# Fitting an antibody to chymotrypsin inhibitor-2

The surface covered here is a long, extended stretch of chymotrypsin inhibitor-2 from Pooideae grasses, together with neighbouring strand residues and part of its C-terminal segment. The binder is an antibody Fv. Every structure and every effect on binding comes from a model, with nothing measured in an assay.

Target sequence: MSSVKKKPEGGNTDAAHHHSQKTEWPELVGKSVEEARKVILQDKPEARIIVLPLGTIVTMEYRIDRVRLFVDRLNTIAQVPRVG

Starting Fv: VH: QVQLVQSGAEVKKPGASVKVSCKASGYTFLKSAIHWVRQAPGQGLEWMGTILPIFGLKNYAQKFQGRVSMTRDTSTSTVYMELSSLRYEDTAVYYCARSRLTELGSGVFRSILALDYWGQGTLVTVSS VL: QSVLTQPASVSGSPGQSITISCTGTSSYVGILNYVSWYQQHPGKAPKLMIYEANKRASGVSSRFSGSKSGNTASLTISGLQAEDEADYYCFSDGANEQLVFGGGTKLTVL

Computed backbone of the complex, before any changes:
């Protein structure tokens, strides 16, 4: 869905703000960071994308604008990206 | 008087799916994270994933990625966990448990790793 | 095998103190500030005892305390009582946004 026009018209489905957007990208596992940025920003233009090595331990802080990309030694997406 | 009440025990065949519900009451449903934790007979606790009801954000254990789905219904203060392609080793008690969300700033939350209230558990038996 | 290693069992006599360890890899140095500990009696749901390494949950006896050093968190139970006999689990952040329980420790009060 294009970034949901805020003017509803008959038949237009406008989901709740935080749920009108995709929150996980399983299709990006195995893709490059460059391709992942393009797809994520197309789906979530406000996303702040953070690249981390696979194996990094982070504490559970949730940011509704953040998507972390965990990459392997080949710089390939190795874990399903999600909002958080 | 926080309470998490889970759906009843289930018996399933291998290859089927199960959907367990967890209804929250006695607190502000949207100010929490809900975790799903299972325990096979005689085994330890295993984290399966977390859902934040306010945003529908999900974090699944890698072991279950592709077979687990966590959803919520804010109108009934209920979360659901669905596990598909069931195997004999999925026989376990499935718990929901909450942790509180603390807002640190606009759109920024911390889930304190303190599972302070637990559901009663739901036994899922996978047998032929 | 959990990446958080706990001894399979520990034991003590009534009135003694015991400590249950929860050890991660070297990557856990600084991470276990947020560890929590759970007590589980047979047939019951787990109960939160300690959170954020050293804070007692509401209604938990002061006989229970938590600490951490480096990549190890510890739960200490003083003045052991028969009802302390249970399984104990640590819980922490882990790699790749994976939350993880320790393997669990069976405490026997002799």
């Amino acid at each position: 869905m294009s970034s949901v026009k805020k003017k509803p018209e008959g038949g237009n489905t406008d989901a709740a703000h935080h749920h009108s957007q995709k929150t996980e990208w399983p299709e990006l596992v195995g893709k490059s960071v460059e391709e992942a940025r393009k797809v994520i920003l197309q789906d979530k233009p406000e996303a702040r994308i953070i690249v981390l090595p696979l194996g990094t331990i982070v504490t559970m802080e949730y940011r509704i604008d953040r998507v972390r990309l965990f990459v392997d030694r080949l710089n390939t997406i190795a874990q399903v990206p999600r909002v958080g | 008087q926080v309470q998490l009440v889970q759906s009843g025990a289930e018996v399933k065949k291998p290859g089927a799916s199960v959907k367990v519900s967890c209804k929250a009451s006695g607190y502000t449903f949207l100010k929490s994270a809900i975790h799903w934790v299972r325990q096979a007979p005689g085994q330890g606790l295993e984290w399966m994933g977390t859902i934040l009801p306010i945003f529908g954000l999900k974090n699944y254990a890698q072991k279950f990625q592709g077979r687990v789905s966590m959803t919520r219904d804010t109108s009934t203060s209920t979360v659901y966990m669905e596990l598909s392609s069931l195997r004999y080793e999925d026989t376990a008690v499935y718990y929901c448990a909450r942790s509180r969300l603390t807002e640190l700033g606009s759109g920024v939350f911390r889930s304190i790793l303190a599972l302070d209230y637990w559901g009663q558990g739901t036994l899922v038996t996978v047998s032929s | 095998q959990s990446v958080l290693t706990q001894p399979a069992s520990v034991s003590g006599s009534p009135g003694q103190s015991i400590t249950i360890s929860c050890t991660g890899t070297s990557s856990y140095v600084g991470i276990l500030n947020y560890v929590s500990w759970y007590q589980q009696h047979p047939g019951k749901a787990p109960k939160l005892m300690i959170y954020e390494a050293n804070k007692r949950a509401s209604g938990v006896s002061s006989r229970f305390s938590g600490s951490k050093s480096g990549n190890t968190a510890s739960l200490t139970i003083s003045g052991l009582q028969a009802e302390d006999e249970a399984d104990y689990y640590c819980f922490s952040d882990g790699a790749n946004e994976q939350l993880v329980f320790g393997g669990g420790t069976k405490l026997t009060v002799l």

Numbering runs sequentially along each chain. Antibody residues are marked heavy or light, and all others belong to the target. Each candidate is compared with the parent sequence, the best design up to that point.

## The heavy-chain loops and the target's extended stretch

Problem: Heavy Thr50 grazes target Tyr62, and heavy Arg110 grazes Met60 and Glu61. Do predictions justify synthesizing heavy Thr50 to Lys with heavy Arg110 to Ala for tighter binding?

Solution: No, it is predicted to bind far worse. No reliable pose emerges, so the cause is uncertain. Lysine may be hard to accommodate, or losing arginine's charge near Glu61 may matter.

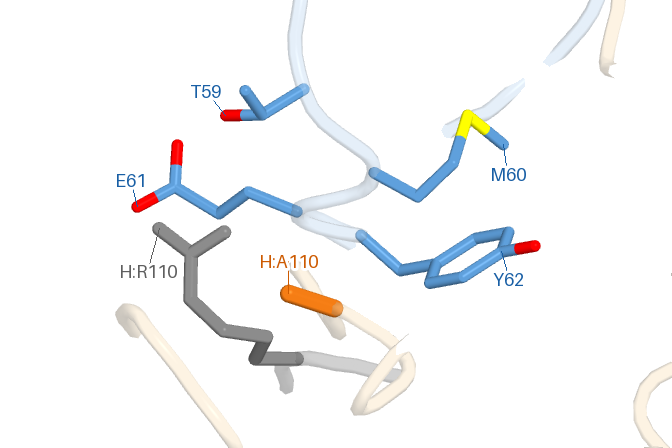
Heavy Arg110 to Ala is overlaid on the parent pose near target Met60 and Glu61, with the old side chain gray, the new one orange and the target blue. Only one of the repeated predictions is pictured each time, with dashes for its possible hydrogen bonds; the discussion ignores those that don't recur across predictions.

Problem: Heavy Leu57 rests on target Thr23 and Val83, while heavy Thr50 brushes Tyr62 and heavy Lys58 brushes Arg82. Is predicted binding lost with heavy Thr50 to Glu, Leu57 to Ser and Lys58 to Phe?

Solution: Yes, predicted binding declines sharply. The model cannot place this candidate confidently. Serine plausibly gives up leucine's nonpolar contact, though any of the edits could be responsible.

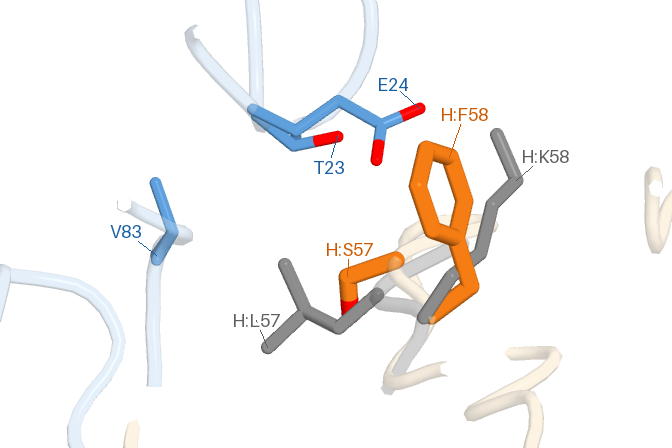
Heavy Leu57 to Ser and Lys58 to Phe are overlaid on the parent pose near target Thr23, Glu24 and Val83.

Problem: Heavy Leu52 lies against target Tyr62, and light Asp93 against Thr59. With heavy Leu52 to Phe and light Asp93 to Glu, would you expect a stronger or weaker binder?

Solution: Much weaker, by prediction. Heavy Phe52 still meets Tyr62, but light Glu93 shifts to Met60, and light Glu97 loses its hydrogen bond to Gln79. The longer acid may unsettle light CDR3.

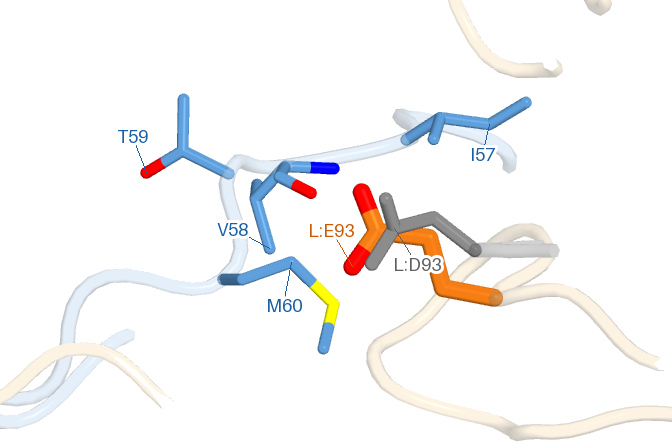
Light Asp93 to Glu is shown with target Ile57, Val58, Thr59 and Met60.

Problem: Heavy Phe55 contacts target His18 and Ile64, heavy Gly56 skims Thr23, and heavy Ser111 forms a backbone hydrogen bond with Met60. Does a candidate with heavy Phe55 to Tyr, Gly56 to Leu and Ser111 to Trp look worth making?

Solution: No, computed binding is far poorer, and no dependable pose is found. All three edits add bulk, so crowding is a reasonable guess.

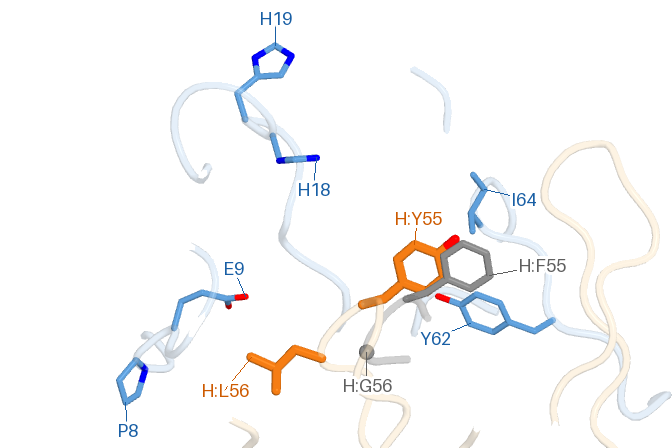
Heavy Phe55 to Tyr and Gly56 to Leu are shown with target His18, His19, Tyr62 and Ile64.

Problem: Heavy Ser111 pairs its backbone with target Met60, and light Ile31 leans on Ile57. Does the model lose binding with heavy Ser111 to Val and light Ile31 to Phe?

Solution: No, predicted binding is gained, and this becomes the parent sequence. Heavy Val111 keeps the backbone bond and adds contact with Tyr62, while light Phe31 stays on Ile57. Valine suits an extended backbone and both edits offer nonpolar surface, so either may help.

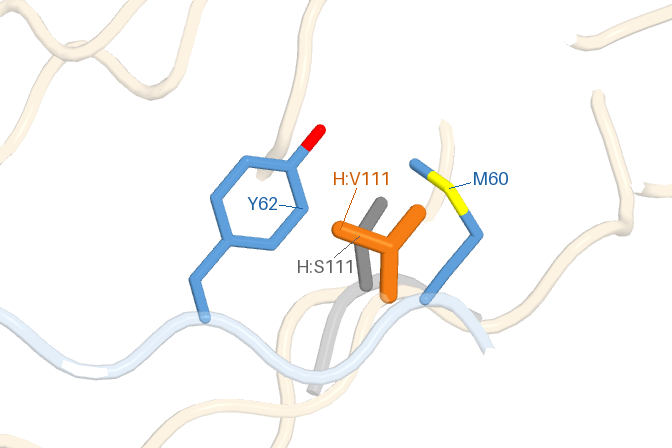
Heavy Ser111 to Val is shown with target Met60 and Tyr62.

## The CDR3 loops and their neighbours

Problem: Light Ala95 sits on target Gly55, and light Gln98 has no steady contact. Light Glu97 forms salt bridges with Arg68 and Arg82, touches Phe70 and hydrogen-bonds to Gln79. Would light Ala95 to Pro, Glu97 to Gly and Gln98 to Gly give a stronger or weaker modelled binder?

Solution: Stronger in the model, and all three edits join the parent sequence. Light Pro95 stays on Gly55, light Gly97 only skims the target, and light Gly98 remains out of steady contact. New contacts join heavy Thr50 to Met60, heavy Tyr60 to Arg82 and light Asp93 to Val58, while heavy Asn59 stops packing against Arg82. A reshaped loop may seat the Fv well enough to outweigh the lost salt bridges.

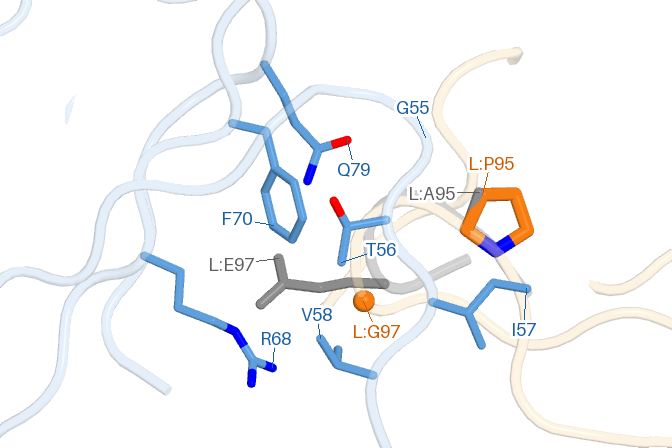
Light Glu97 to Gly and Ala95 to Pro are shown with target Gly55, Thr56, Arg68, Phe70 and Gln79.

Problem: Heavy Gly107 shares a backbone hydrogen bond with target Ile64. Heavy Leu113 grazes Met60, and light Leu99 presses against it. For tighter predicted binding, is heavy Gly107 to Arg, heavy Leu113 to Phe and light Leu99 to Ile worth synthesizing?

Solution: No, it is expected to bind far worse. Heavy Arg107 keeps the bond and packs against Ile64, and the other two new residues contact Met60. However, light Asp93 loses its packing against Val58 and Thr59, suggesting that added bulk displaces the target loop.

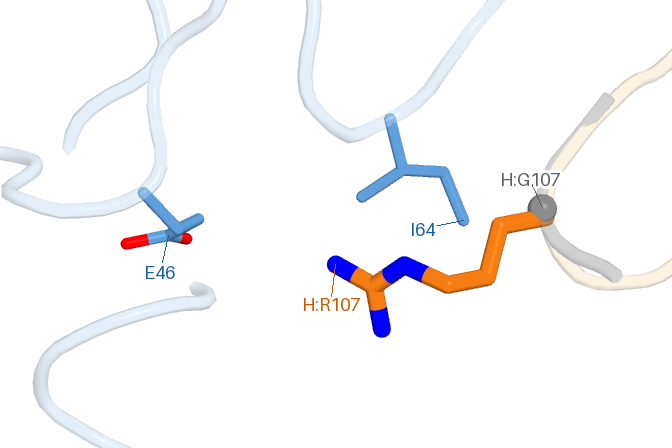
Heavy Gly107 to Arg is shown with target Glu46 and Ile64.

Problem: Light Ser27 brushes target Ile57, and light Gly97 skims Thr56, Val58, Met60, Arg68 and Phe70. Is computed binding lost with light Ser27 to Tyr and Gly97 to Ile?

Solution: Yes, it falls steeply in the prediction. Light Tyr27 reaches Ile57 and light Ile97 meets Arg68 and Phe70, but heavy Leu57 lets go of Thr23. Filling these gaps may tilt the Fv.

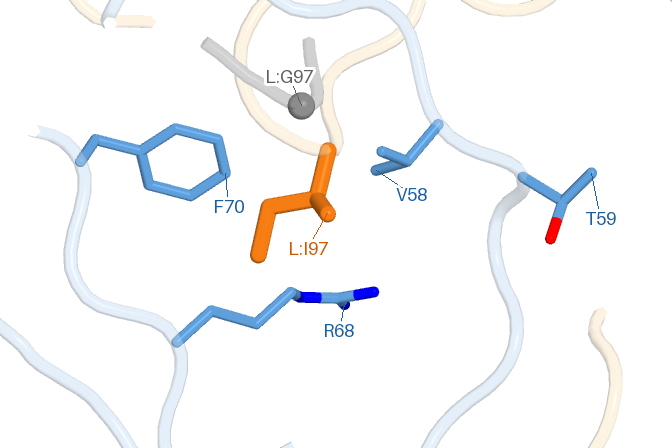
Light Gly97 to Ile is shown with target Val58, Thr59, Arg68 and Phe70.

Problem: Heavy Thr50 rests on target Met60, heavy Leu113 grazes it, and heavy Gly107 bonds to the Ile64 backbone. Would you predict stronger or weaker binding from heavy Thr50 to Met, Gly107 to Ser and Leu113 to Phe?

Solution: Far weaker, the model says. Heavy Met50 turns to Tyr62, heavy Ser107 keeps the bond and touches Ile64, and heavy Phe113 has no steady contact. Heavy Lys58 gains a salt bridge to Glu24, but packing is lost between heavy Val111 and Met60 and between light Asp93 and Val58. A disturbed central fit probably outweighs the peripheral gain.

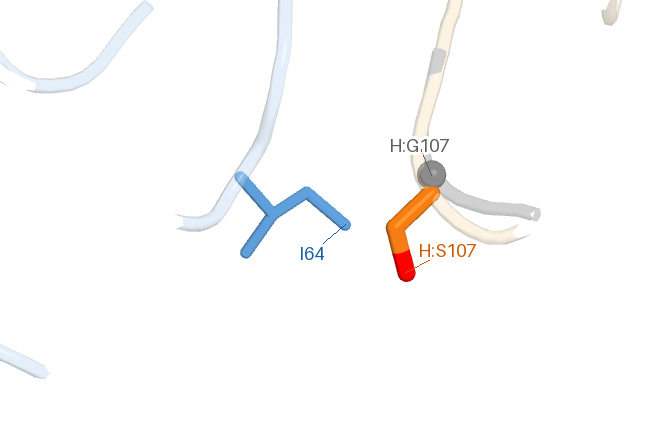
Heavy Gly107 to Ser is shown with target Ile64.

Problem: Light Tyr28 lies on target Ile57, and light Gly94 skims Thr56, Ile57 and Val58. Do light Tyr28 to His and Gly94 to Asp make a promising candidate for synthesis?

Solution: No, predicted binding is much worse, with no trustworthy pose. Histidine offers less nonpolar surface, and aspartate may force a charge against a largely nonpolar stretch.

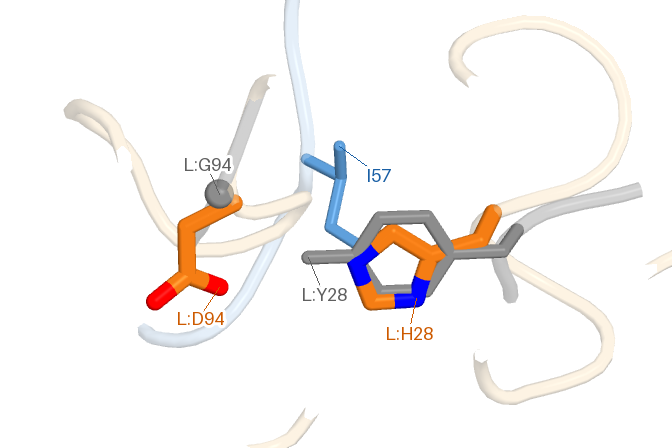
Light Gly94 to Asp and Tyr28 to His are overlaid on the parent pose beside target Ile57.

## Around target Thr59, Met60 and Tyr62

Problem: Heavy Thr50 and light Leu99 both contact target Met60. Is modelled binding lost with heavy Thr50 to Ser and light Leu99 to Phe?

Solution: Yes, predicted binding declines. Heavy Ser50 hydrogen-bonds to Tyr62 instead, while light Phe99 stays on Met60. Losing threonine's methyl group or adding a ring may spoil the fit around the methionine.

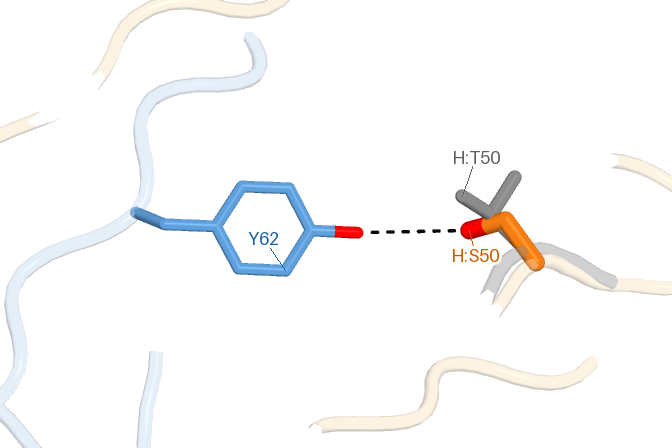
Heavy Thr50 to Ser is shown near target Tyr62, with the parent overlaid on the new pose.

Problem: Heavy Phe55 rests on target Ile64, and light Leu99 on Met60. With heavy Phe55 to Asn and light Leu99 to Ala, is the expected binder stronger or weaker?

Solution: Stronger by prediction, and it becomes the parent sequence. Both smaller residues only graze their old partners. Heavy Trp47 now reaches Met60, heavy Asn59 reaches Tyr62 and heavy Gln62 reaches Leu54, while light Asn96 loses its Leu54 contact and its backbone hydrogen bond to Gln79. Trimming may let the target settle against the heavy chain, though neither edit is tested alone.

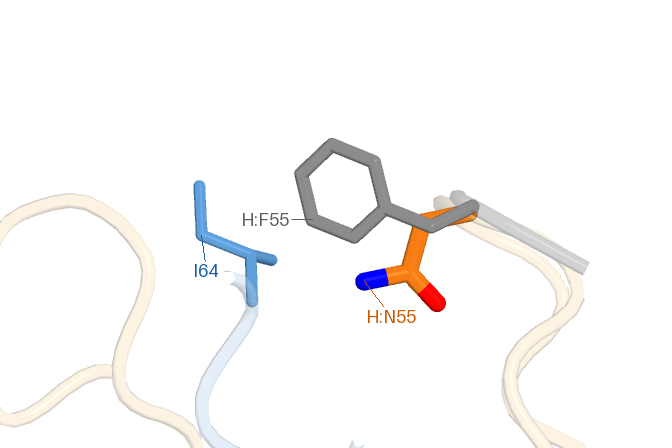
Heavy Phe55 to Asn is shown with target Ile64.

Problem: Light Phe31 covers target Ile57, Val58 and Thr59. Light Asp93 touches Thr59 and hydrogen-bonds to the Met60 backbone. Would the model recommend making light Phe31 to Leu with Asp93 to Pro?

Solution: No, it predicts far weaker binding and settles on no convincing pose. Leucine probably covers less surface, and proline's side chain cannot supply that hydrogen bond.

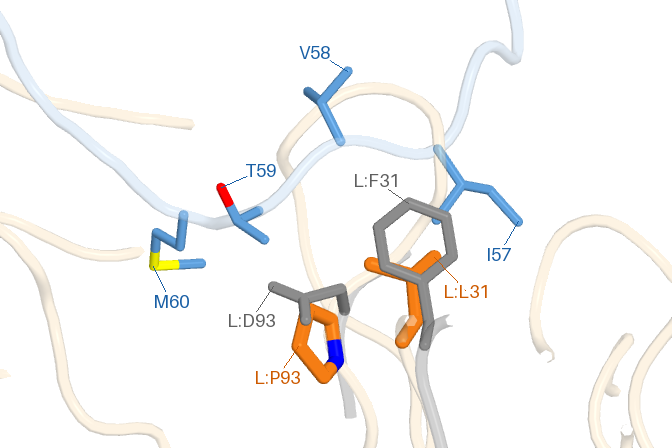
Light Phe31 to Leu and Asp93 to Pro are overlaid on the parent pose along target Ile57 to Met60.

Problem: Heavy Leu104 grazes target Glu61, and heavy Phe109 pairs its backbone with Tyr62. Is predicted binding lost with heavy Leu104 to Phe and Phe109 to Tyr?

Solution: Yes, computed binding drops greatly, and the pose is uncertain. The parent's contacts do not explain this, since tyrosine could make the same backbone bond.

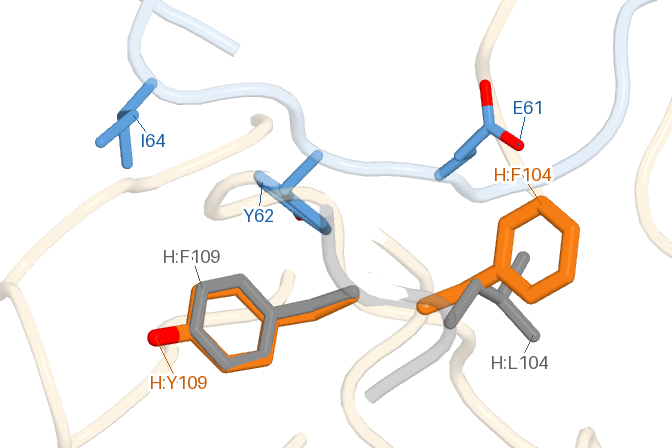
Heavy Phe109 to Tyr and Leu104 to Phe are overlaid on the parent pose near target Glu61, Tyr62 and Ile64.

Problem: Heavy Phe109 bonds to the target's Tyr62 backbone, and light Asp93 touches Thr59 and bonds to the Met60 backbone. Would heavy Phe109 to Ser with light Asp93 to Asn be a stronger or weaker predicted binder?

Solution: Much weaker in the model, again without a reliable pose. The ring may support heavy CDR3's shape, and asparagine may accept the hydrogen bond less well than aspartate.

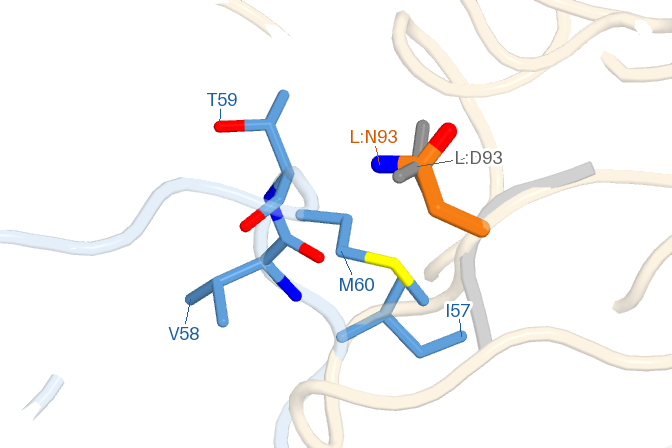
Light Asp93 to Asn is overlaid on the parent pose along target Ile57 to Met60.

## What this target wants

The best design carries heavy Asn55 and Val111 with light Phe31, Pro95, Gly97, Gly98 and Ala99. It has a confidently modelled interface and is predicted to bind far better than the start.

Final Fv: VH: QVQLVQSGAEVKKPGASVKVSCKASGYTFLKSAIHWVRQAPGQGLEWMGTILPINGLKNYAQKFQGRVSMTRDTSTSTVYMELSSLRYEDTAVYYCARSRLTELGSGVFRVILALDYWGQGTLVTVSS VL: QSVLTQPASVSGSPGQSITISCTGTSSYVGFLNYVSWYQQHPGKAPKLMIYEANKRASGVSSRFSGSKSGNTASLTISGLQAEDEADYYCFSDGPNGGAVFGGGTKLTVL

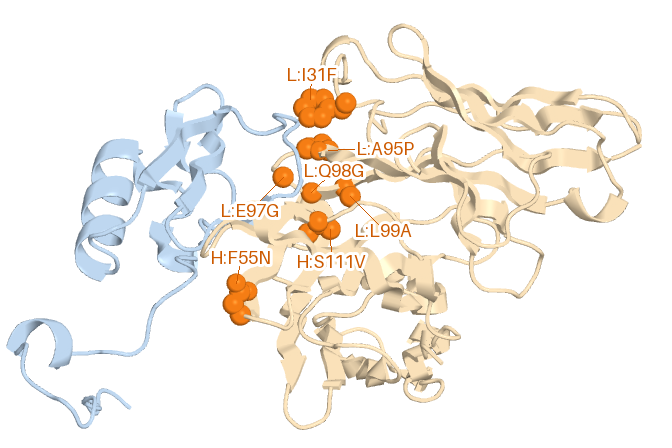
The final complex shows the target in pale blue, the binder in pale orange and side chains that differ from the start as orange spheres.

The predictions favor backbone pairing along the target's extended stretch: heavy Gly107 with Ile64, heavy Phe109 with Tyr62, heavy Val111 with Met60 and light Asn96 with Thr56. Light Asp93 adds a short acidic side chain that bonds to the Met60 backbone.

They also favor well-fitted, mostly nonpolar cover. Target Met60 is held by heavy Trp47, Thr50, Val111 and Leu113, and Tyr62 by heavy Leu52, Leu57, Asn59 and Val111. Target Ile57 takes the aromatic rings of light Tyr28 and Phe31. Small residues at light 97 and 99 appear to leave useful room, and salt bridges to Arg68 and Arg82 seem dispensable.

The predictions discourage replacing heavy Thr50, Gly107 or Phe109 or light Asp93, and adding bulk around Met60 merely to gain contacts. Since every candidate combines edits, these preferences remain inferences about the individual positions.